The target is the ThiamineS protein from Methanococcales.

Target sequence: MDLTIKFFAKCREDFGEGLKISIDLDEVSILKLIEILENDYNLQLKEDFENGKIIVSKDFEIVSSNDVIDKNSEIGIYPPVSGG

Starting minibinder sequence: MSLKEKVMKLLEYFKEKVYGKLDYKDKEFRNLLEEIFEDVEESIEKILNDEDVSDKEKEKKVAKKFDSLYRLLMYLKDQFKKNQ

Predicted complex (target, then binder):
């Protein structure tokens, strides 16, 4: 499946506006996607995701680690808007 | 009036209502909103320009996009307020 990853706010400064990736799987969890982005694309997201510091959307709907992506989708990644 | 014209007018109206309700002094949050609207406008234009999709299906996709966007923006607003 093909995913369009979009970064917002501080994530844009750190990682750019976004990227398009292809995953040779019929479905992937949000957690697995974060692992792929970090391990295969060198995007340091896993620590912040595991600590609840980033927000992820699928086609503009907020999702969590166990939610599943099963079709071509746009994925939004948002940092915390203020310091913790 | 064409479907594209109708949708773009609704998007402009939606933006005005959202910006009026989300009157924030915080530059970081305002930038986040601008980036999200930029992405939404691109997504909507792709839907409207897709020659393989009927006008009825375009309307359905656009309506879903507005609904999801509203929910996302309200969630991000609530997260921003909790972190101030």
């Amino acid at each position: 499946m093909d995913l369009t990853i979009k970064f917002f706010a501080k994530c844009r400064e750190d990682f750019g506006e976004g990227l398009k990736i292809s995953i040779d799987l019929d479905e992937v969890s949000i957690l697995k996607l974060i692992e792929i982005l970090e391990n295969d694309y060198n995007l340091q997201l896993k620590e912040d995701f595991e600590n609840g510091k980033i927000i992820v959307s699928k086609d503009f709907e907020i999702v969590s680690s166990n939610d599943v992506i099963d079709k071509n989708s746009e994925i939004g990644i948002y940092p915390p808007v203020s310091g913790g | 009036m064409s479907l594209k014209e109708k949708v773009m007018k609704l998007l402009e109206y939606f933006k005005e209502k959202v910006y009026g309700k989300l009157d924030y002094k915080d530059k970081e949050f305002r930038n986040l909103l601008e980036e999200i609207f930029e992405d939404v406008e691109e997504s909507i234009e792709k839907i409207l320009n897709d020659e393989d999709v009927s006008d009825k299906e375009k309307e359905k996709k656009v309506a879903k996009k507005f609904d999801s966007l509203y929910r996302l923006l309200m969630y991000l607003k609530d997260q921003f307020k909790k972190n101030q």

The structures and binding effects here are all model predictions, and experiments might show something different.

Trial 1. Carrying L76I and F80S, the binder is predicted to attach about as firmly as before. I76 keeps the leucine's contact with target Y78 and adds target I55, while S80 still touches target V81 despite being much smaller than phenylalanine. Binder L72 and Q84 also pick up target S57 and G83, respectively, which may offset the loss of the ring. The starting design remains the running best.

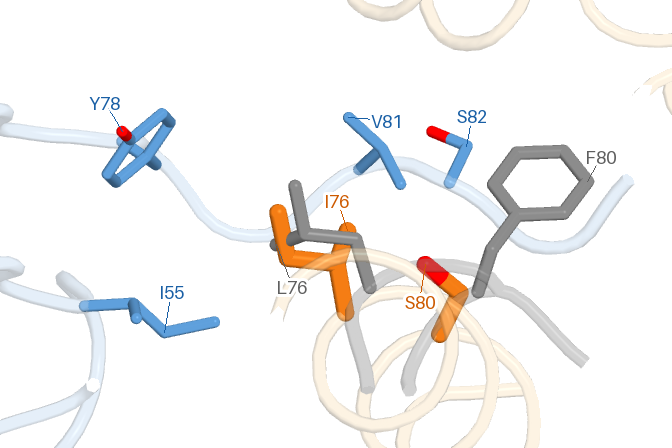
L76I and F80S beside target I55, Y78, V81 and S82, with old side chains in gray, new ones in orange and target residues in blue. Here and below, any dashes link polar atoms that lie close in one sampled model; the description keeps to bonds found in a majority of the models.

Trial 2. The predicted consequence of E38R, L76V and N83Y is greatly weakened binding, and the model cannot place the binder reliably. Before the edits, E38 only grazes target R12, L76 rests on target Y78, and N83 has no lasting contact. An arginine near R12 could repel it, and valine may fall short of Y78, but both explanations are guesses. None of the edits is kept.

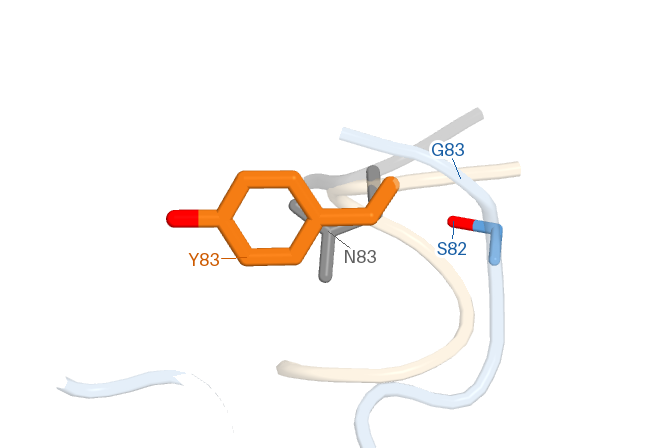
N83Y, overlaid on the earlier design's pose, near target S82 and G83.

Trial 3. For F29K, E35L and N83Y, the model expects binding to fall sharply, with no dependable arrangement of the complex. Leucine cannot reproduce E35's hydrogen bond to the backbone of target A9 or its salt bridge to target R12. Binder F29 has no steady hold on the target, so a lysine there might instead disturb the binder's own fold. N83Y, shared with trial 2, is also a suspect. The edits are dropped.

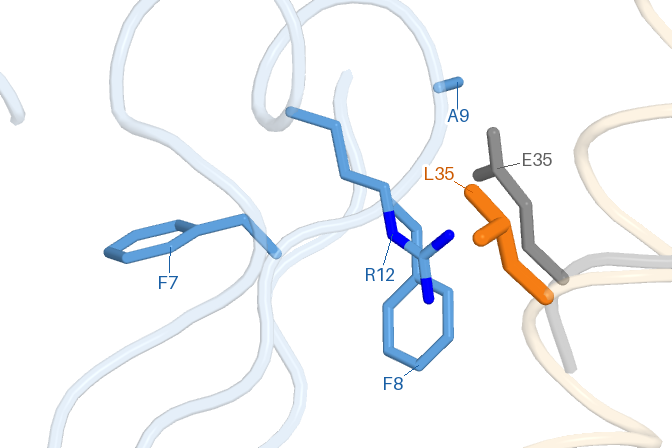
E35L, overlaid on the earlier design's pose, with target F7, F8, A9 and R12.

Trial 4. Per the model, L32I with E42Y probably lowers affinity. L32 lies against the ring of target F8, whereas I32 touches target A9 instead. Y42 gives up the glutamate's salt bridge to target K6 and finds no new partner. Binder N83 gains a hydrogen bond to the backbone of target V81 and a contact with target S82, apparently too little to compensate. The starting design stays.

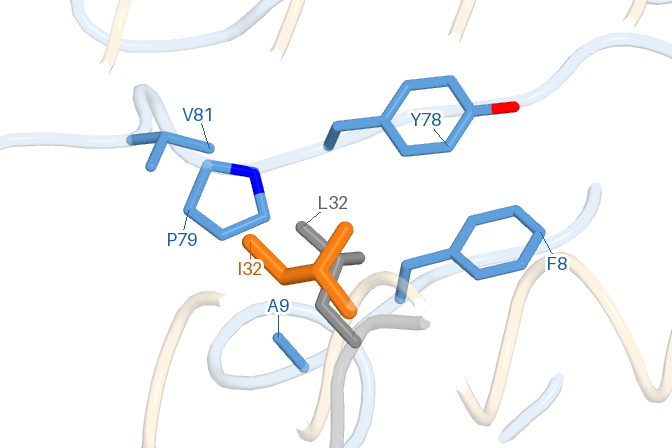
L32I among target F8, A9, Y78, P79 and V81.

Trial 5. E35Q and D39A, when placed in the running best, shift predicted binding favorably. Q35 loses the salt bridge to target R12 but still packs against target F8 and R12 and bonds to the A9 backbone. A39 stays against target F8 and F60, shedding both a salt bridge to target K6 and a like-charge encounter with target E74. Neutral side chains may suit this aromatic patch because burying a carboxylate is costly. Both edits enter the running best.

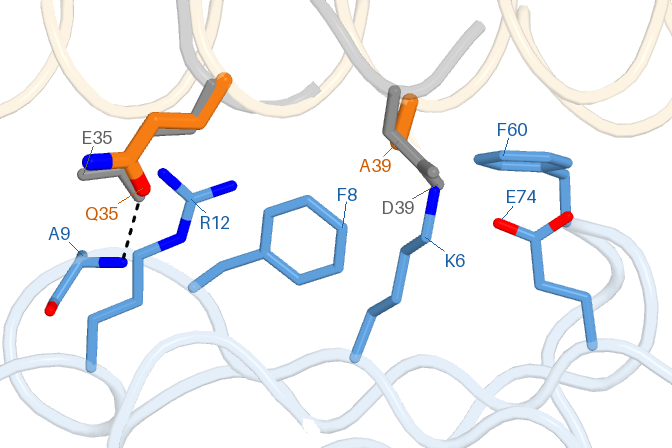
E35Q and D39A with target K6, F8, A9, R12, F60 and E74.

Trial 6. Carrying Q35K and S68N, the binder is expected to attach far less firmly, and its position on the target becomes uncertain. Lysine would bring a positive charge beside target R12 and remove the amide that bonds to target A9. That is a plausible cause, although this trial cannot separate it from the change to S68, which lies against target F60 and E61. Neither edit is retained.

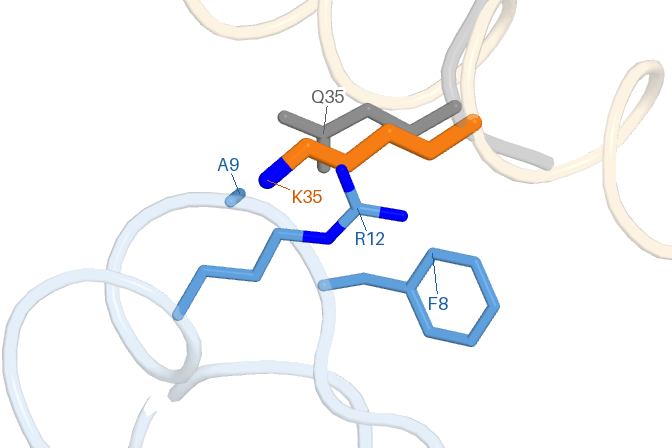
Q35K, overlaid on the earlier design's pose, beside target F8, A9 and R12.

Trial 7. The computed consequence of A39V and E42D is roughly preserved binding. Valine touches target F8 and F60 just as alanine does, so there seems to be room for a slightly larger side chain. The shorter D42 no longer reaches target K6, suggesting that this salt bridge is dispensable or that valine makes up for it. The running best is unchanged.

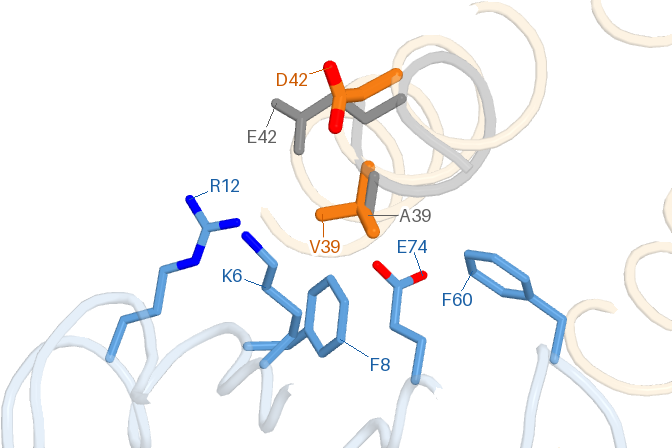
A39V and E42D with target K6, F8, R12, F60 and E74.

Trial 8. For K65L, S68N and L76F, the model expects binding to rise. L65 keeps the contact with target F60 using a wholly nonpolar side chain. N68 remains against target F60 and E61 and adds a hydrogen bond to the backbone of target D59. F76 extends the leucine's contact with target Y78 to target V81. Any of these could contribute, and all are carried forward. With N68 accommodated here, Q35K looks the likelier problem in trial 6.

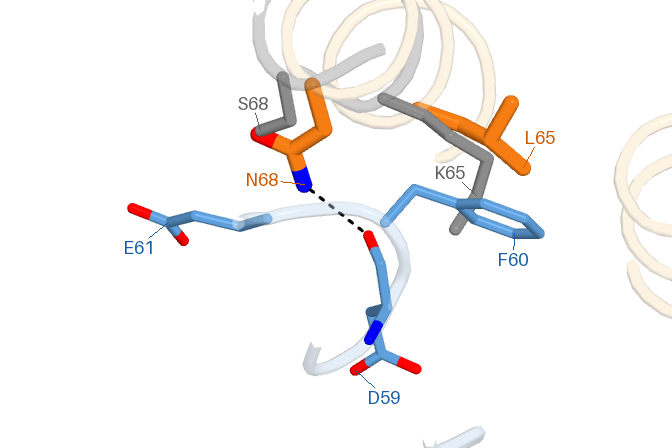
S68N and K65L beside target D59, F60 and E61.

Trial 9. Per the model, Q35Y, A39Y and Q79L together probably lower affinity a great deal. Y35 covers target F8, A9 and R12 but lacks the hydrogen bond to the A9 backbone. Y39 keeps target F8 and F60, reaches target K6 and bonds to target E74, while L79 touches target V81 as the glutamine does. Binder K46 gains a salt bridge to target E74, and binder E38 loses the one it makes to target R12 in the running best. The missing backbone bond, or crowding around F8, may outweigh the added contacts. The edits are discarded.

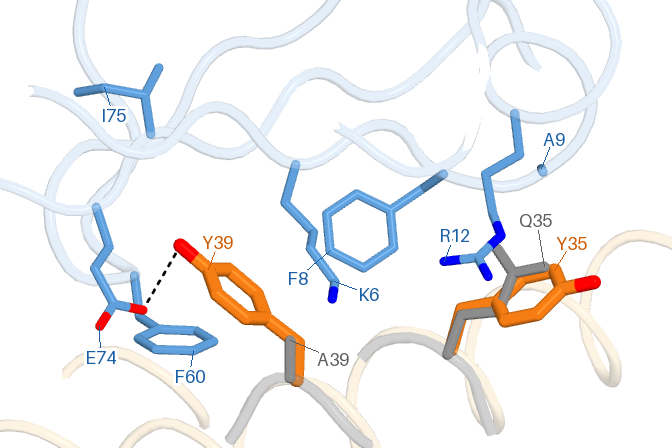
A39Y and Q35Y among target K6, F8, A9, R12, F60 and E74.

Trial 10. Q35W, N68H and L72F, when placed in the running best, shift modelled binding very unfavorably, leaving no trustworthy pose. The edits replace the amides that bond to the target backbone at A9 and D59, along with a leucine seated on target F60, I62 and Y78. Larger, rigid rings may not fit these sites, though no single edit can be blamed. The running best stands.

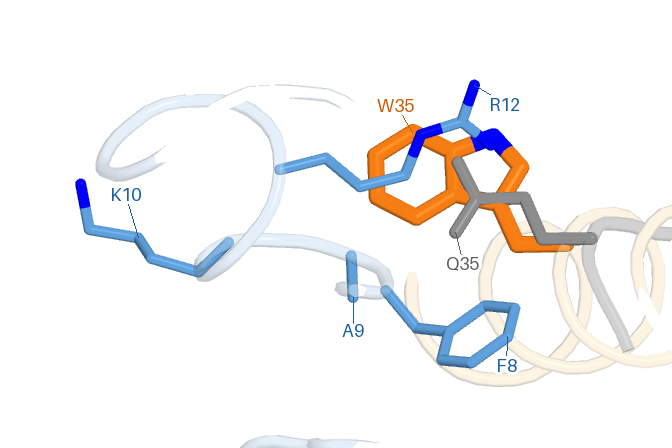
Q35W near target F8, A9, K10 and R12.

Trial 11. Carrying N31V and F80I, the binder is predicted to attach with about equal firmness. N31 only brushes target A9, so little is lost when valine makes no stable contact. I80 takes over the phenylalanine's packing against target V81. As in trial 1, position 80 does not seem to need a ring. Neither edit is adopted.

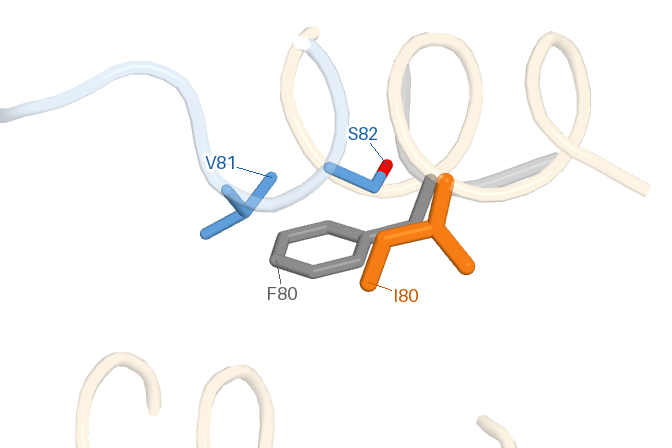
F80I beside target V81 and S82.

Trial 12. The expected consequence of E28A and E51P is essentially unchanged binding. In the running best, neither E28 in the binder's second helix nor E51 in a loop engages the target consistently, and their replacements do not either. These charges appear to matter little to the interface, and the edits are left out.

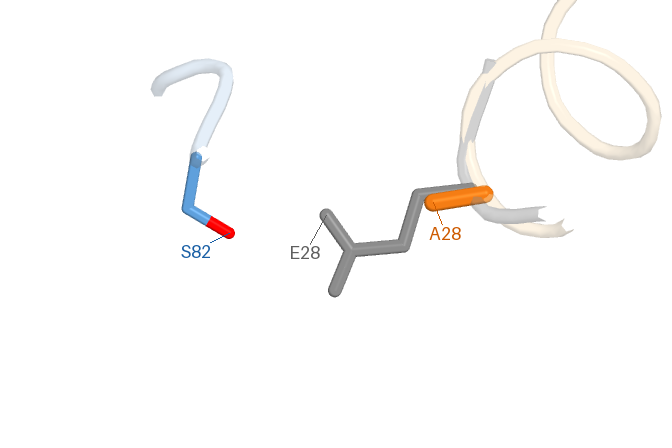
E28A with target S82.

Trial 13. For Q35L and F80W, the model expects binding to fall. L35 still lies against target F8 and R12, but its side chain cannot hydrogen-bond to target A9. W80 keeps the contact with target V81. Elsewhere, binder E38 loses its salt bridge to target R12, and binder S43 gains a hydrogen bond to target E74. Since position 80 tolerates other changes, the lost backbone bond is the likelier cause, though tryptophan's bulk may contribute. Both edits are dropped.

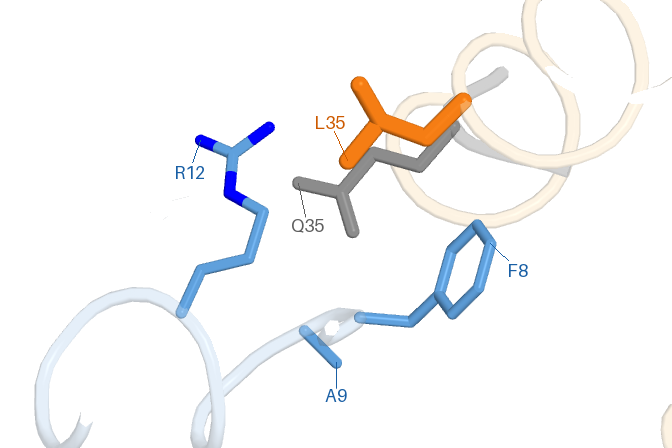
Q35L beside target F8, A9 and R12.

Trial 14. Per the model, Q35Y, E38D and N68I probably reduce affinity steeply, and no clear binding arrangement emerges. The amides that bond to the backbones of target A9 and D59 are again removed together, and aspartate shortens the side chain that pairs with target R12. Losing these polar anchors is a reasonable explanation, but there is no reliable structure to check it against. Nothing is carried forward.

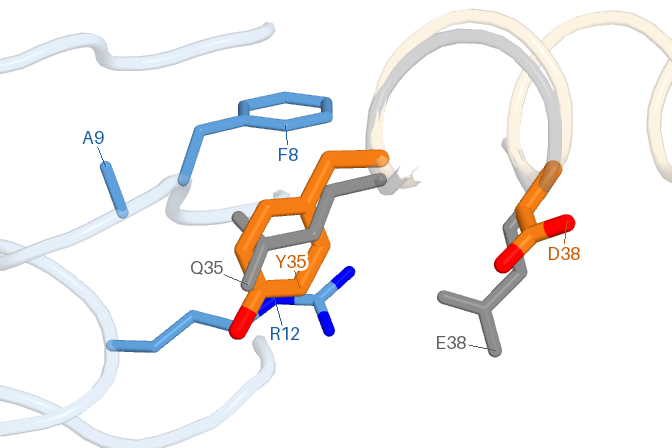
Q35Y and E38D, overlaid on the earlier design's pose, with target F8, A9 and R12.

Trial 15. N68E and Y75V, when placed in the running best, make predicted binding much weaker, and the binder has no well-defined placement. Glutamate would put a negative charge near target D59 and E61, where N68 makes its backbone hydrogen bond. Valine would remove much of the surface that Y75 lays over target I55 and I62. Repulsion, lost packing or both could be responsible, and the edits are rejected.

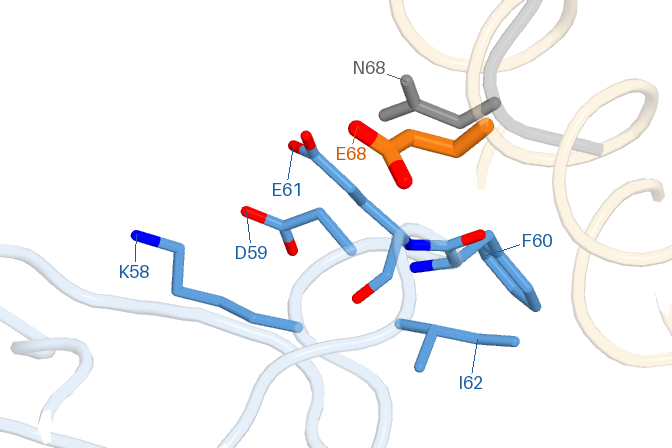
N68E, overlaid on the earlier design's pose, along target K58, D59, F60, E61 and I62.

Trial 16. Carrying V40L and D52S, the binder is expected to hold the target about as firmly as before. L40 contacts target F60 as valine does, and loop position 52 has no steady contact either way. Binder I36 gains contact with F60, while binder S43 leaves that ring to bond to target E74, and binder K46 approaches the like-charged target K20. These small changes may cancel out. The running best stays as it is.

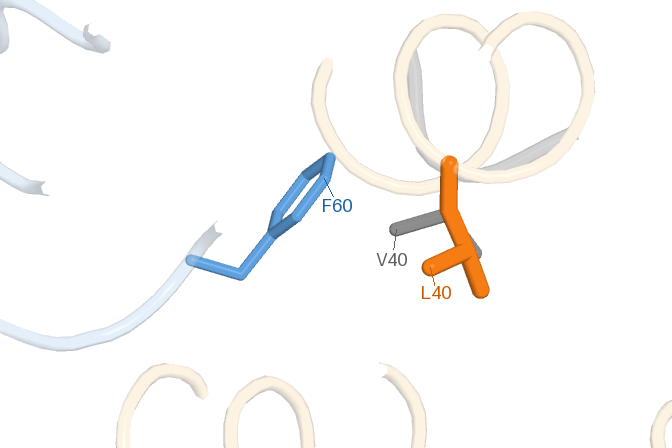
V40L beside target F60.

Trial 17. The predicted consequence of K4R and S43Y is strengthened binding. Where S43 touches only target F60, the tyrosine spreads over target D59, F60 and E74 and hydrogen-bonds to D59. A ring with a polar tip is well suited to an aromatic residue flanked by acids. Binder K46 also gains a salt bridge to target E74. Binder position 4 has no lasting contact before or after, so S43Y is the likelier contributor, although it is not tested alone. Both edits join the running best.

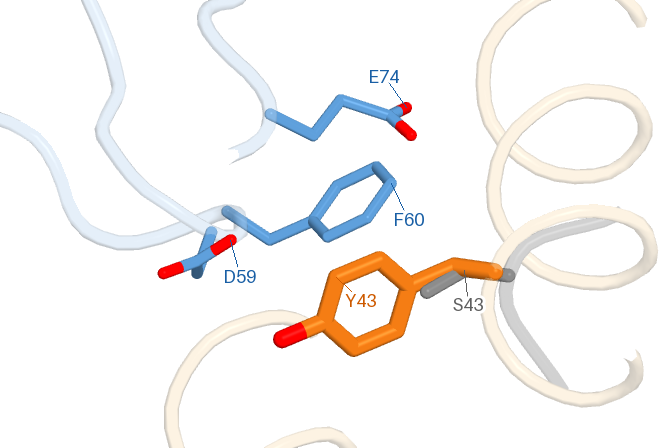
S43Y with target D59, F60 and E74.

Trial 18. For L33R, V40L and K58Q, the model expects binding to rise. L40 keeps the valine's contact with target F60, and binder positions 33 and 58 have no stable target contact in either form. Binder I36 gains target F60 and binder L65 gains target D59. However, the salt bridges from binder E38 to target R12 and from binder K46 to target E74 disappear, and K46 nears target K20. The contacts do not clearly explain the gain, especially as V40L brings none alongside D52S in trial 16. All three edits are kept.

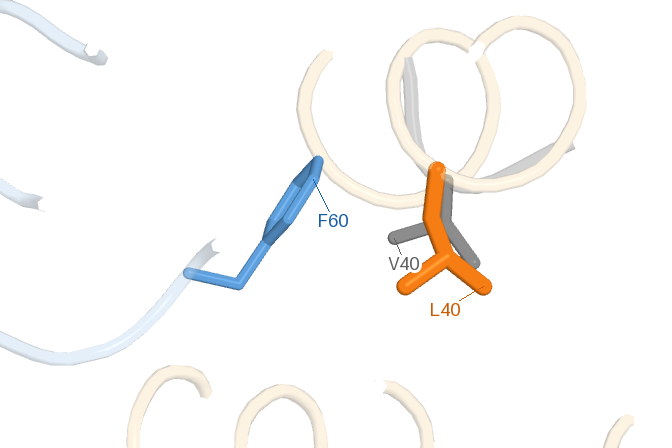
V40L next to target F60.

The design from trial 18 is the best overall and is predicted to bind far better than the start. It carries K4R, L33R, E35Q, D39A, V40L, S43Y, K58Q, K65L, S68N and L76F.

Final sequence: MSLREKVMKLLEYFKEKVYGKLDYKDKEFRNLREQIFEALEEYIEKILNDEDVSDKEQEKKVAKLFDNLYRLLMYFKDQFKKNQ

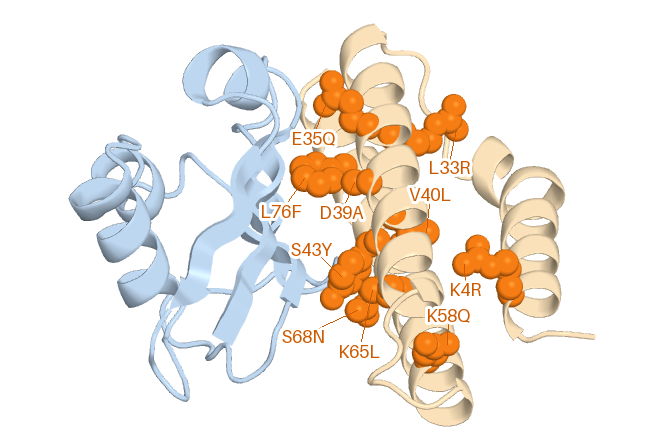
The final complex, with the target in pale blue, the binder in pale orange and side chains that differ from the start as orange spheres.

Against this target, the predictions favor a largely nonpolar face built from two helices. Binder L32, I36, A39 and L40 cover the patch around target F8 and F60, with a small, uncharged residue preferred at 39. Binder L72, Y75 and F76 continue the packing across target I62, I55, Y78 and V81, where large hydrophobic side chains appear suitable. Binder position 80 is more permissive.

Around that face, the predictions favor neutral side chains that form hydrogen bonds: glutamine at 35 for the backbone of target A9, asparagine at 68 for the backbone of target D59, and tyrosine at 43, also for D59. Salt bridges seem less important, since several are lost in designs with better predicted binding.

The predictions disfavor leucine, lysine or aromatic rings at binder position 35, tyrosine at 39, and histidine, isoleucine or glutamate at 68. Enlarging L72 and shrinking Y75 also call for caution. Each of these preferences is inferred from edits made in combination.